User: What is the target?

Expert: It is a Cys-tRNA(Pro)/Cys-tRNA(Cys) deacylase, an enzyme that removes cysteine from tRNA.

User: Here are the sequences.

Target: MAKQKGTKTNAVRLVEQQKINYNLIEYSIEESHVDGVTVANKVGYPVHHVFKTLVATAGTGKFFVFVIPVAEELNLKACAKVAGEKKIEMLHVKDLLSTTGYIRGGCSPIGMKKLFPTFIEETAADLDYIIVSAGKIGMQIQLNPNDLIHVTSGKFAKLTV

Starting minibinder: QEIDLKGWKLLDAESVEDNGRIFWEFIFENKKGVVTIYINKIDSDGKELSEEEALEIARSFLQ

A model of the two together, with the target as the first chain:
Amino acid sequence: MAKQKGTKTNAVRLVEQQKINYNLIEYSIEESHVDGVTVANKVGYPVHHVFKTLVATAGTGKFFVFVIPVAEELNLKACAKVAGEKKIEMLHVKDLLSTTGYIRGGCSPIGMKKLFPTFIEETAADLDYIIVSAGKIGMQIQLNPNDLIHVTSGKFAKLTV
Amino acid sequence: QEIDLKGWKLLDAESVEDNGRIFWEFIFENKKGVVTIYINKIDSDGKELSEEEALEIARSFLQ
């Protein structure tokens, strides 16, 4: 029963389907509503390798995925330009599950309900690995940033302040 | 075994199989929680990692 069958998420299933080499990190957190910086500090990850997934909208069913270091903030004007939109705003948390299939704290850029345009902060390209949510609270995937680009059909871009 | 700065203690190490993939499973504990790290036994170059090699990688995530 200690096998990983019960912890498989859509993100894990997709990276396995794509034959992507990955490592998996599971942690116990007793606190609700934890953010990625708090998780990195609790476990001891190098914070600059840990990335959070943020979803934005330009209205009318247009959604965009931004993957940035957990300690950074989006530059919304830069992100709108990268997305080819005049203006974007953050997706409200109440709409996250219906839009992506993931809940806050467990939102992976991998394996959302639909393939949305995905952009990854350009500093990721210089790293040997990054850590992103595996699609469940308490579960993270470590993988090569170029593999993340491939599985999301994404692009590196300057997204942060 | 050296005590790290955050007090993580290795409780268990074993190989486990999931869907045709084999991982080294390492379970670490400190005062505040438990972390389980799964290291793919075959790295991206196709090299089979020993337990010691995989443990070193797992520890690098616990700096």
């Amino acid at each position: 029963m200690a096998k990983q069958k019960g912890t498989k998420t859509n993100a894990v299933r997709l990276v396995e389907q794509q034959k992507i080499n990955y490592n998996l990190i599971e942690y116990s957190i007793e606190e609700s509503h934890v953010d990625g910086v708090t998780v990195a500090n609790k476990v001891g990850y190098p914070v600059h390798h840990v990335f959070k997934t943020l979803v934005a909208t330009a209205g009318t069913g247009k959604f965009f995925v931004f993957v940035i270091p957990v300690a950074e903030e989006l530059n919304l004007k830069a992100c709108a330009k990268v997305a080819g939109e005049k203006k974007i705003e953050m997706l409200h948390v109440k709409d996250l599950l219906s839009t992506t299939g993931y809940i806050r704290g467990g939102c992976s850029p991998i394996g959302m309900k639909k393939l949305f345009p995905t952009f990854i902060e350009e500093t990721a390209a210089d790293l040997d690995y990054i850590i992103v949510s595996a699609g469940k609270i308490g579960m993270q995937i470590q993988l090569n940033p170029n593999d993340l680009i491939h599985v999301t059909s994404g692009k590196f871009a300057k997204l942060t302040v | 075994q050296e005590i790290d700065l955050k007090g993580w203690k290795l409780l268990d190490a074993e190989s486990v199989e999931d869907n045709g993939r084999i991982f080294w499973e390492f379970i670490f504990e400190n005062k505040k929680g438990v972390v389980t790290i799964y290291i793919n036994k075959i790295d991206s170059d196709g090299k089979e990692l020993s337990e010691e090699e995989a443990l070193e990688i797992a520890r690098s995530f616990l700096q």

Where does the binder sit?

Expert: Its third strand pairs with the target's strand from N23 to S28. On one side it reaches the target's K8 and E16, and on the other the helix end and loop around V43 and G44. All structures and binding outcomes here are computational estimates, and none has been measured.

User: Does the binder replacement I39N undermine predicted binding?

Expert: Yes, severely. I39, on the pairing strand, rests against the target's N23, while the asparagine variant has no reliable pose. A polar amide probably cannot supply the packing of a branched hydrocarbon here. The starting design remains the running best.

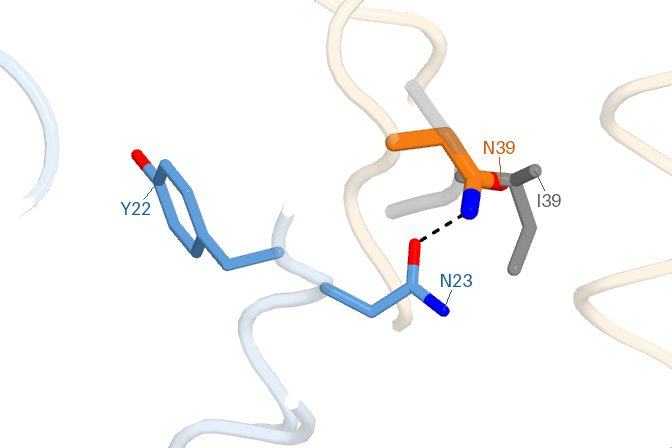
Binder replacement I39N near the target's Y22 and N23, with the old side chain gray, the new one orange and target residues blue. The close-ups each come from a single predicted structure, whose polar contacts are dashed; the text counts only contacts that most of the models share.

User: Assume D43W, S60T and Q63R go in together. Is binding predicted to drop?

Expert: Yes, it is. In the running best, the binder's loop residue D43 grazes the target's N21, helical S60 grazes its P46, and terminal Q63 makes a backbone hydrogen bond with its G44. The variant cannot be placed with confidence, so the contacts single out no cause.

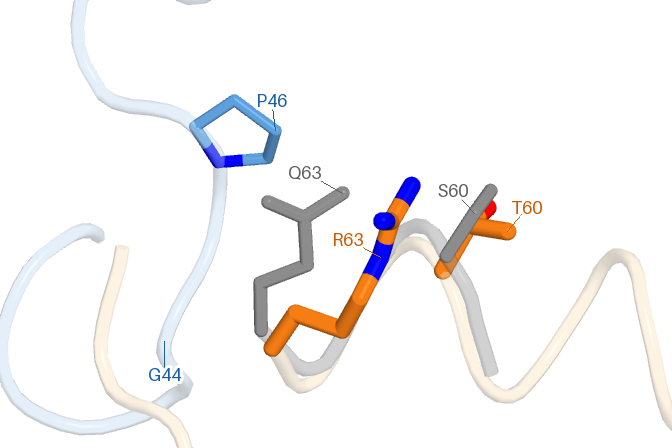
Q63R and S60T with the target's G44 and P46.

User: True or false: with V16I, F28L and D43W, predicted binding falls below the running best.

Expert: True, far below, and again without a dependable pose. Binder positions 16 and 28, on the first and second strands, have no steady target contact to lose. The smaller leucine might disturb the fold, or the bulky tryptophan its loop, but their effects are not separated.

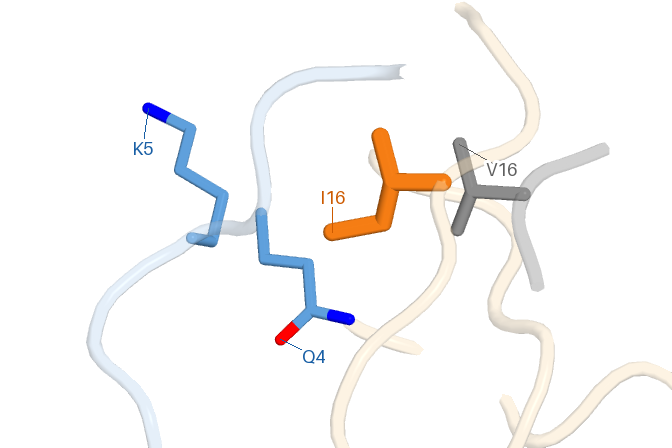
V16I with the target's Q4 and K5.

User: What verdict would you give Q63R alone?

Expert: Neutral; predicted binding is about flat. The backbone hydrogen bond to the target's G44 gives way to light contact with G44 and Y45. The binder's last position seems to tolerate arginine, but the replacement is not kept.

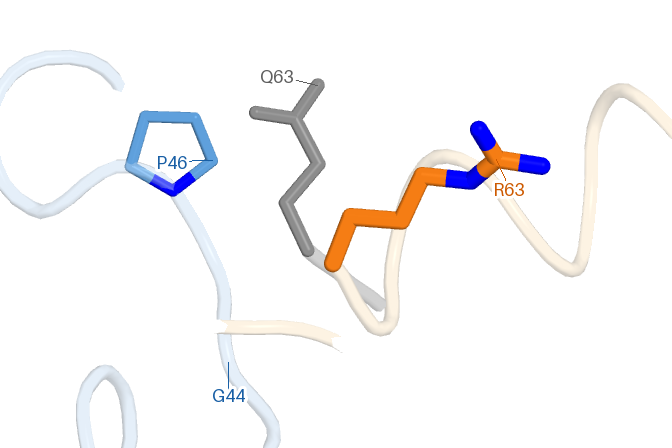
Q63R with the target's G44 and P46.

User: Does D18W undermine what the running best does well?

Expert: No, it keeps pace in the predictions. D18, on the first strand, forms a salt bridge with the target's K8 but lies near its like-charged E16. Tryptophan instead packs against the target's K5, T7, L24 and M139, while the binder's V16 and E17 pick up contacts with the target's N-terminal stretch. These gains may offset the lost bridge. D18 stays.

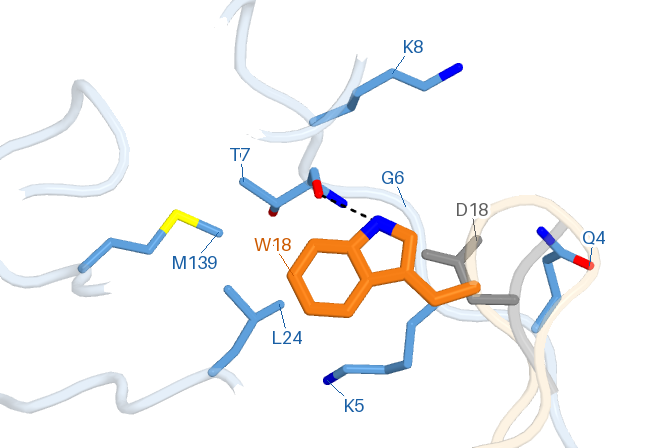
D18W with target residues including K5, T7, K8, L24 and M139.

User: Assume S60T and Q63R are paired. Is a drop predicted?

Expert: Yes. Threonine loses serine's light touch on the target's P46, and arginine only brushes its V43 to Y45. The binder gains contacts with the target's K3, but its R21 leaves the target's Y22. Since Q63R alone is neutral, suspicion falls on S60T or the combination; a beta-branched residue often suits a helix poorly.

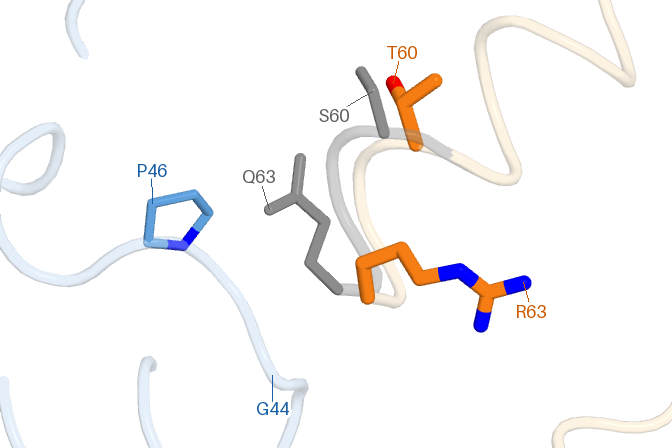
Q63R and S60T beside the target's G44 and P46.

User: True or false: E17K, D43W and Q63R together are predicted to bind less well.

Expert: True. E17K puts a positive charge on the first strand near the target's K3 and K5, which may repel it. W43 packs on the target's N21, and the binder's S44 takes over hydrogen bonding to N21 from I42. R63 again lacks the bond to the target's G44. No single replacement can be blamed.

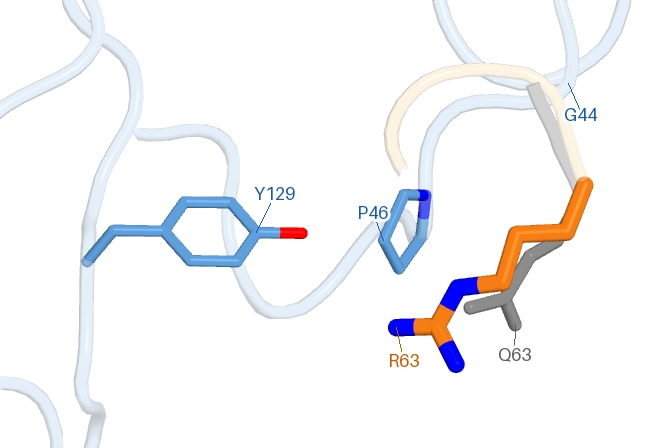
Q63R with the target's G44, P46 and Y129.

User: What is your verdict on W8Y, V16I and K32A?

Expert: Favourable; predicted binding goes up. In the binder's early loop, tyrosine does what tryptophan did, packing on the target's V43 and hydrogen bonding to its backbone. I16 still has no steady contact. K32, on the third strand, lies against the target's K42, whereas alanine only skims that region. Removing a lysine next to a lysine may help, though credit belongs to the set. All three enter the running best.

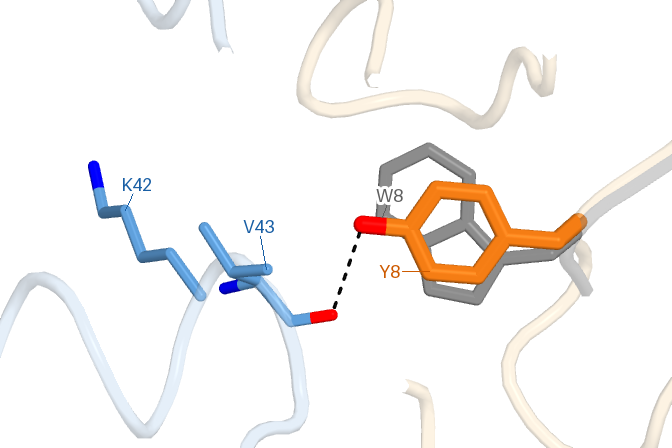
W8Y with the target's K42 and V43.

User: Do G33A and V34R undermine that design?

Expert: No, they are predicted to build on it. Both lie on the pairing strand. Glycine just touches the target's S28, and alanine extends that light contact to I29 and K42. R34 keeps valine's backbone pairing with the target's S28, though it loses a further hydrogen bond to that residue. The contacts do little to explain the gain; alanine may stiffen the strand. Both are carried forward.

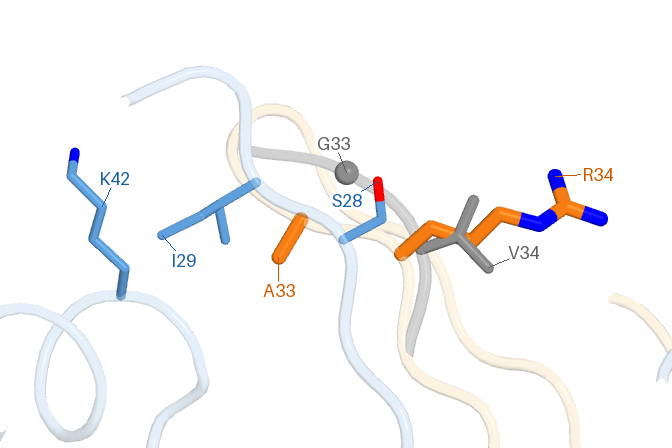
V34R and G33A with the target's S28, I29 and K42.

User: Assume Y8W, A33G and N40S come next. Is binding predicted to drop?

Expert: Yes, steeply. W8 now only grazes the target's K42 and V43, without tyrosine's hydrogen bond, and G33 has no steady contact. S40, on the pairing strand, keeps the backbone bond to the target's N23 and adds a bond to N21. Loosening around the target's helix end could be responsible, but N40S is not ruled out.

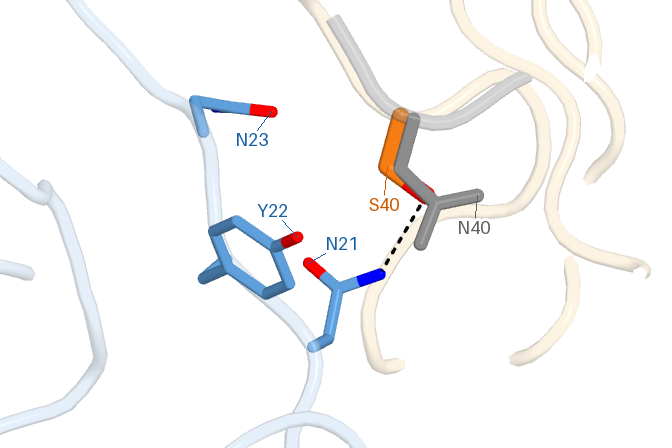
N40S with the target's N21, Y22 and N23.

User: True or false: D43W with Q63R is predicted to fall short of the running best.

Expert: True. W43 again leans on the target's N21 as the binder's I42 loses its bond there. R63 keeps the backbone bond to the target's G44 but gives up the packing on P46 that glutamine has in this design. A new salt bridge from the binder's E25 to the target's K3 apparently does not compensate.

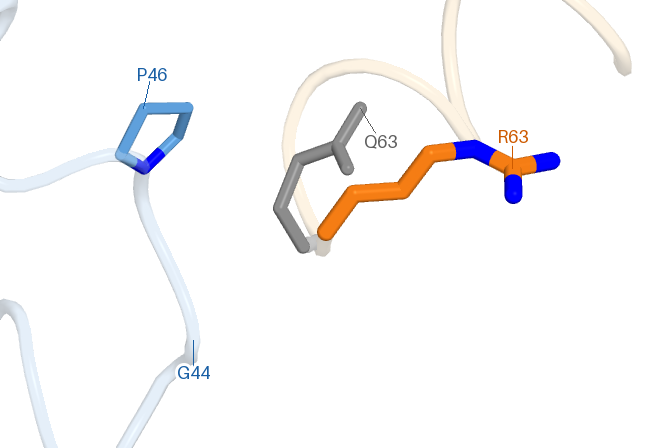
Q63R beside the target's G44 and P46.

User: What verdict do K6Q, F23Y and Y38R get?

Expert: Unfavourable; predicted binding goes down. In the early loop, glutamine mostly loses lysine's packing on the target's G44. On the second strand, F23 packs on the target's Y22, whereas tyrosine hydrogen bonds to Y22 and E16. On the third, R38 keeps the contacts with the target's L24 but loses tyrosine's packing and hydrogen bond with E26, despite its opposite charge. Each gives up some packing, so any could contribute.

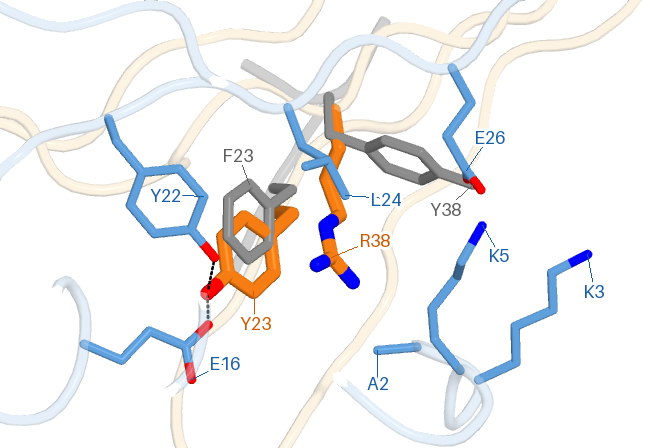
Y38R and F23Y with target residues including E16, Y22, L24 and E26.

User: Do R34V and S60T undermine the running best?

Expert: Yes, according to the predictions. Valine pairs with the target's S28 backbone just as arginine does, and threonine brushes its P46 and Y129 just as serine does, so the contacts leave the loss unexplained. S60T appears in earlier losses too, so this does not prove that R34 matters.

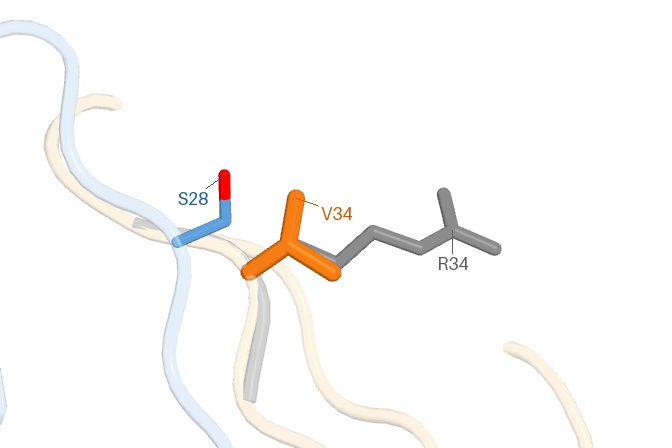
R34V with the target's S28.

User: Assume Y8W is combined with Q63N. Is binding expected to drop?

Expert: Yes. Tryptophan packs on the target's V43 but lacks tyrosine's hydrogen bond. The shorter N63 loses both the bond to the target's G44 and the packing on P46. Other contacts appear, including a backbone bond from the binder's F61 to the target's Y45, but the losses at the replaced positions seem to outweigh them.

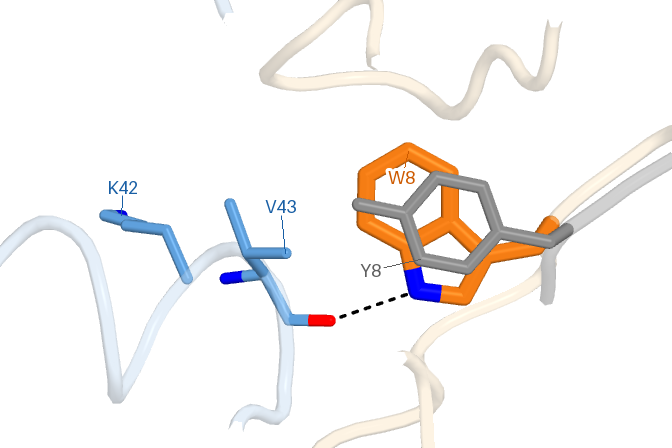
Y8W with the target's K42 and V43.

User: True or false: D43W by itself lowers predicted binding.

Expert: True. Tryptophan packs on the target's N21, which aspartate hardly reaches, and the binder's N40 and S44 gain hydrogen bonds. However, its I42 loses the backbone bond to N21, and S44 its packing there. The large ring may reshape this loop unfavourably, which fits the decline in every variant carrying it.

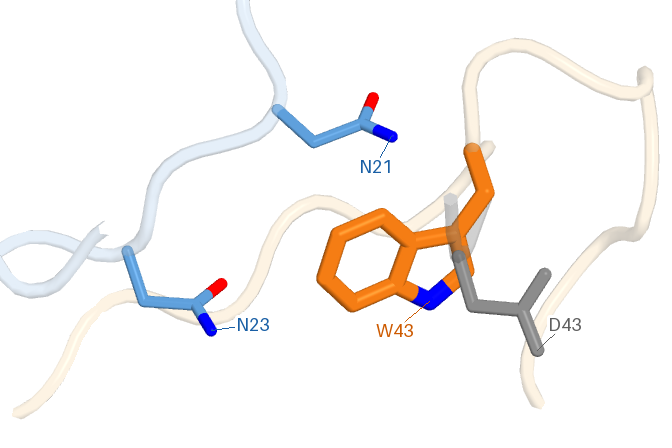
D43W with the target's N21 and N23.

User: What verdict would you give L62S?

Expert: Strongly unfavourable; predicted binding falls a long way. Leucine and serine both make only glancing contact with the target's V43 and G44, so direct contacts do not account for it. Leucine may anchor the end of the binder's helix against its core, a job that small, polar serine would do poorly.

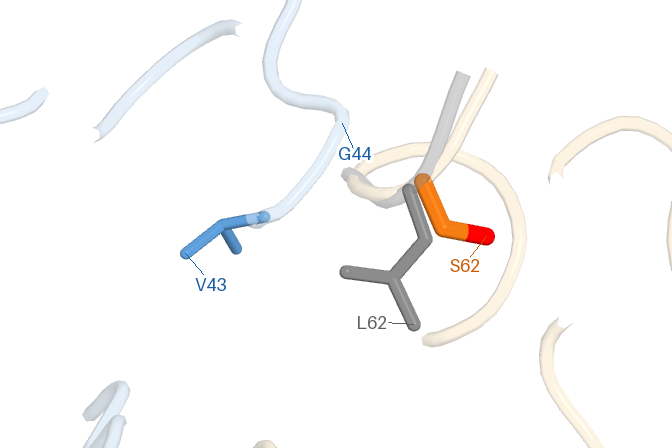
L62S with the target's V43 and G44.

User: Does N19E undermine the running best?

Expert: No, predicted binding improves. N19, in the loop after the first strand, hardly reaches the target's K8. Glutamate is longer and negatively charged, and it forms a salt bridge with that lysine. The attraction appears to outweigh the nearness of the target's E16. N19E joins the running best.

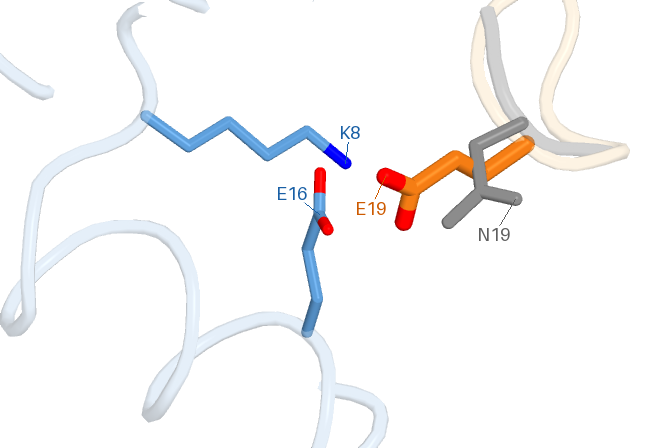
N19E with the target's K8 and E16.

User: Assume E19H and Q63R are added. Is binding predicted to drop?

Expert: Yes. Histidine packs on and hydrogen bonds to the target's K8, but the salt bridge is gone, as is the one between the binder's R21 and the target's E16. R63 also loses the packing on the target's P46. Weaker charge pairing is a plausible cause, though Q63R may share the cost.

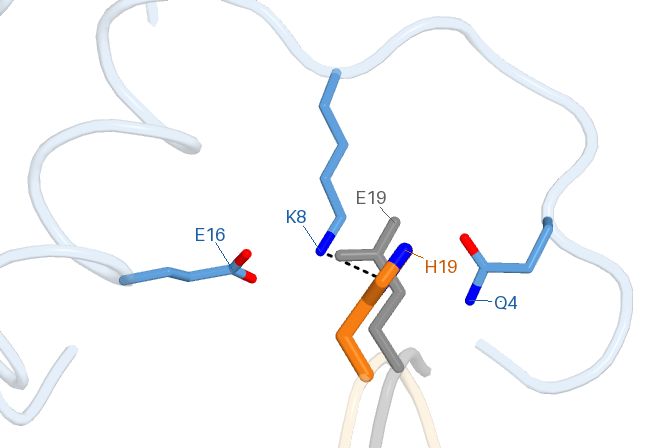
E19H with the target's Q4, K8 and E16.

User: Which design is best overall?

Expert: The one carrying W8Y, V16I, N19E, K32A, G33A and V34R. It is predicted to bind far better than the start, with a confidently modelled interface.

Its sequence: QEIDLKGYKLLDAESIEDEGRIFWEFIFENKAARVTIYINKIDSDGKELSEEEALEIARSFLQ

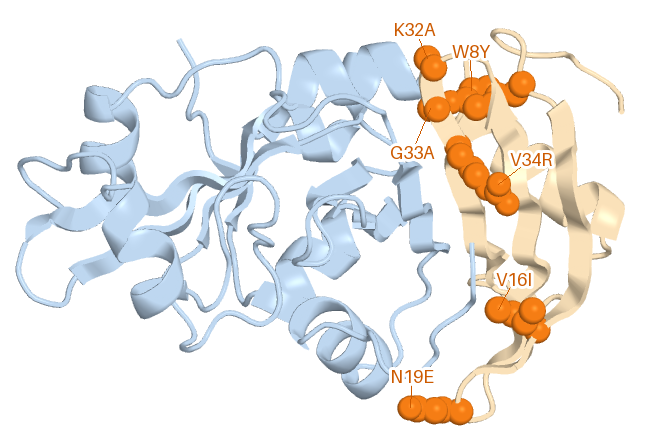
The final complex, with the target pale blue, the binder pale orange and side chains that differ from the start as orange spheres.

User: What does this target want from a binder?

Expert: The predictions favour a strand, binder positions 34 to 40, whose backbone pairs with the target's N23 to S28. Along it, I37 and Y38 supply packing, and isoleucine at 39 is strongly preferred to asparagine. The binder's aromatic F23 and F61 cover the target's Y22 and its I25, Y129 and Q142, respectively, though neither is tested alone.

Near the target's K8, the predictions favour glutamate at binder position 19, while position 18 accepts aspartate or tryptophan. Around the target's K42 to P46, they favour Y8, A32 and A33, along with I16 and R34 elsewhere, all supported only in groups.

They favour keeping hydrophobic L62 and avoiding tryptophan at 43, and less certainly threonine at 60, while arginine at 63 brings no gain. Even binder residues that scarcely meet the target can matter greatly to predicted binding.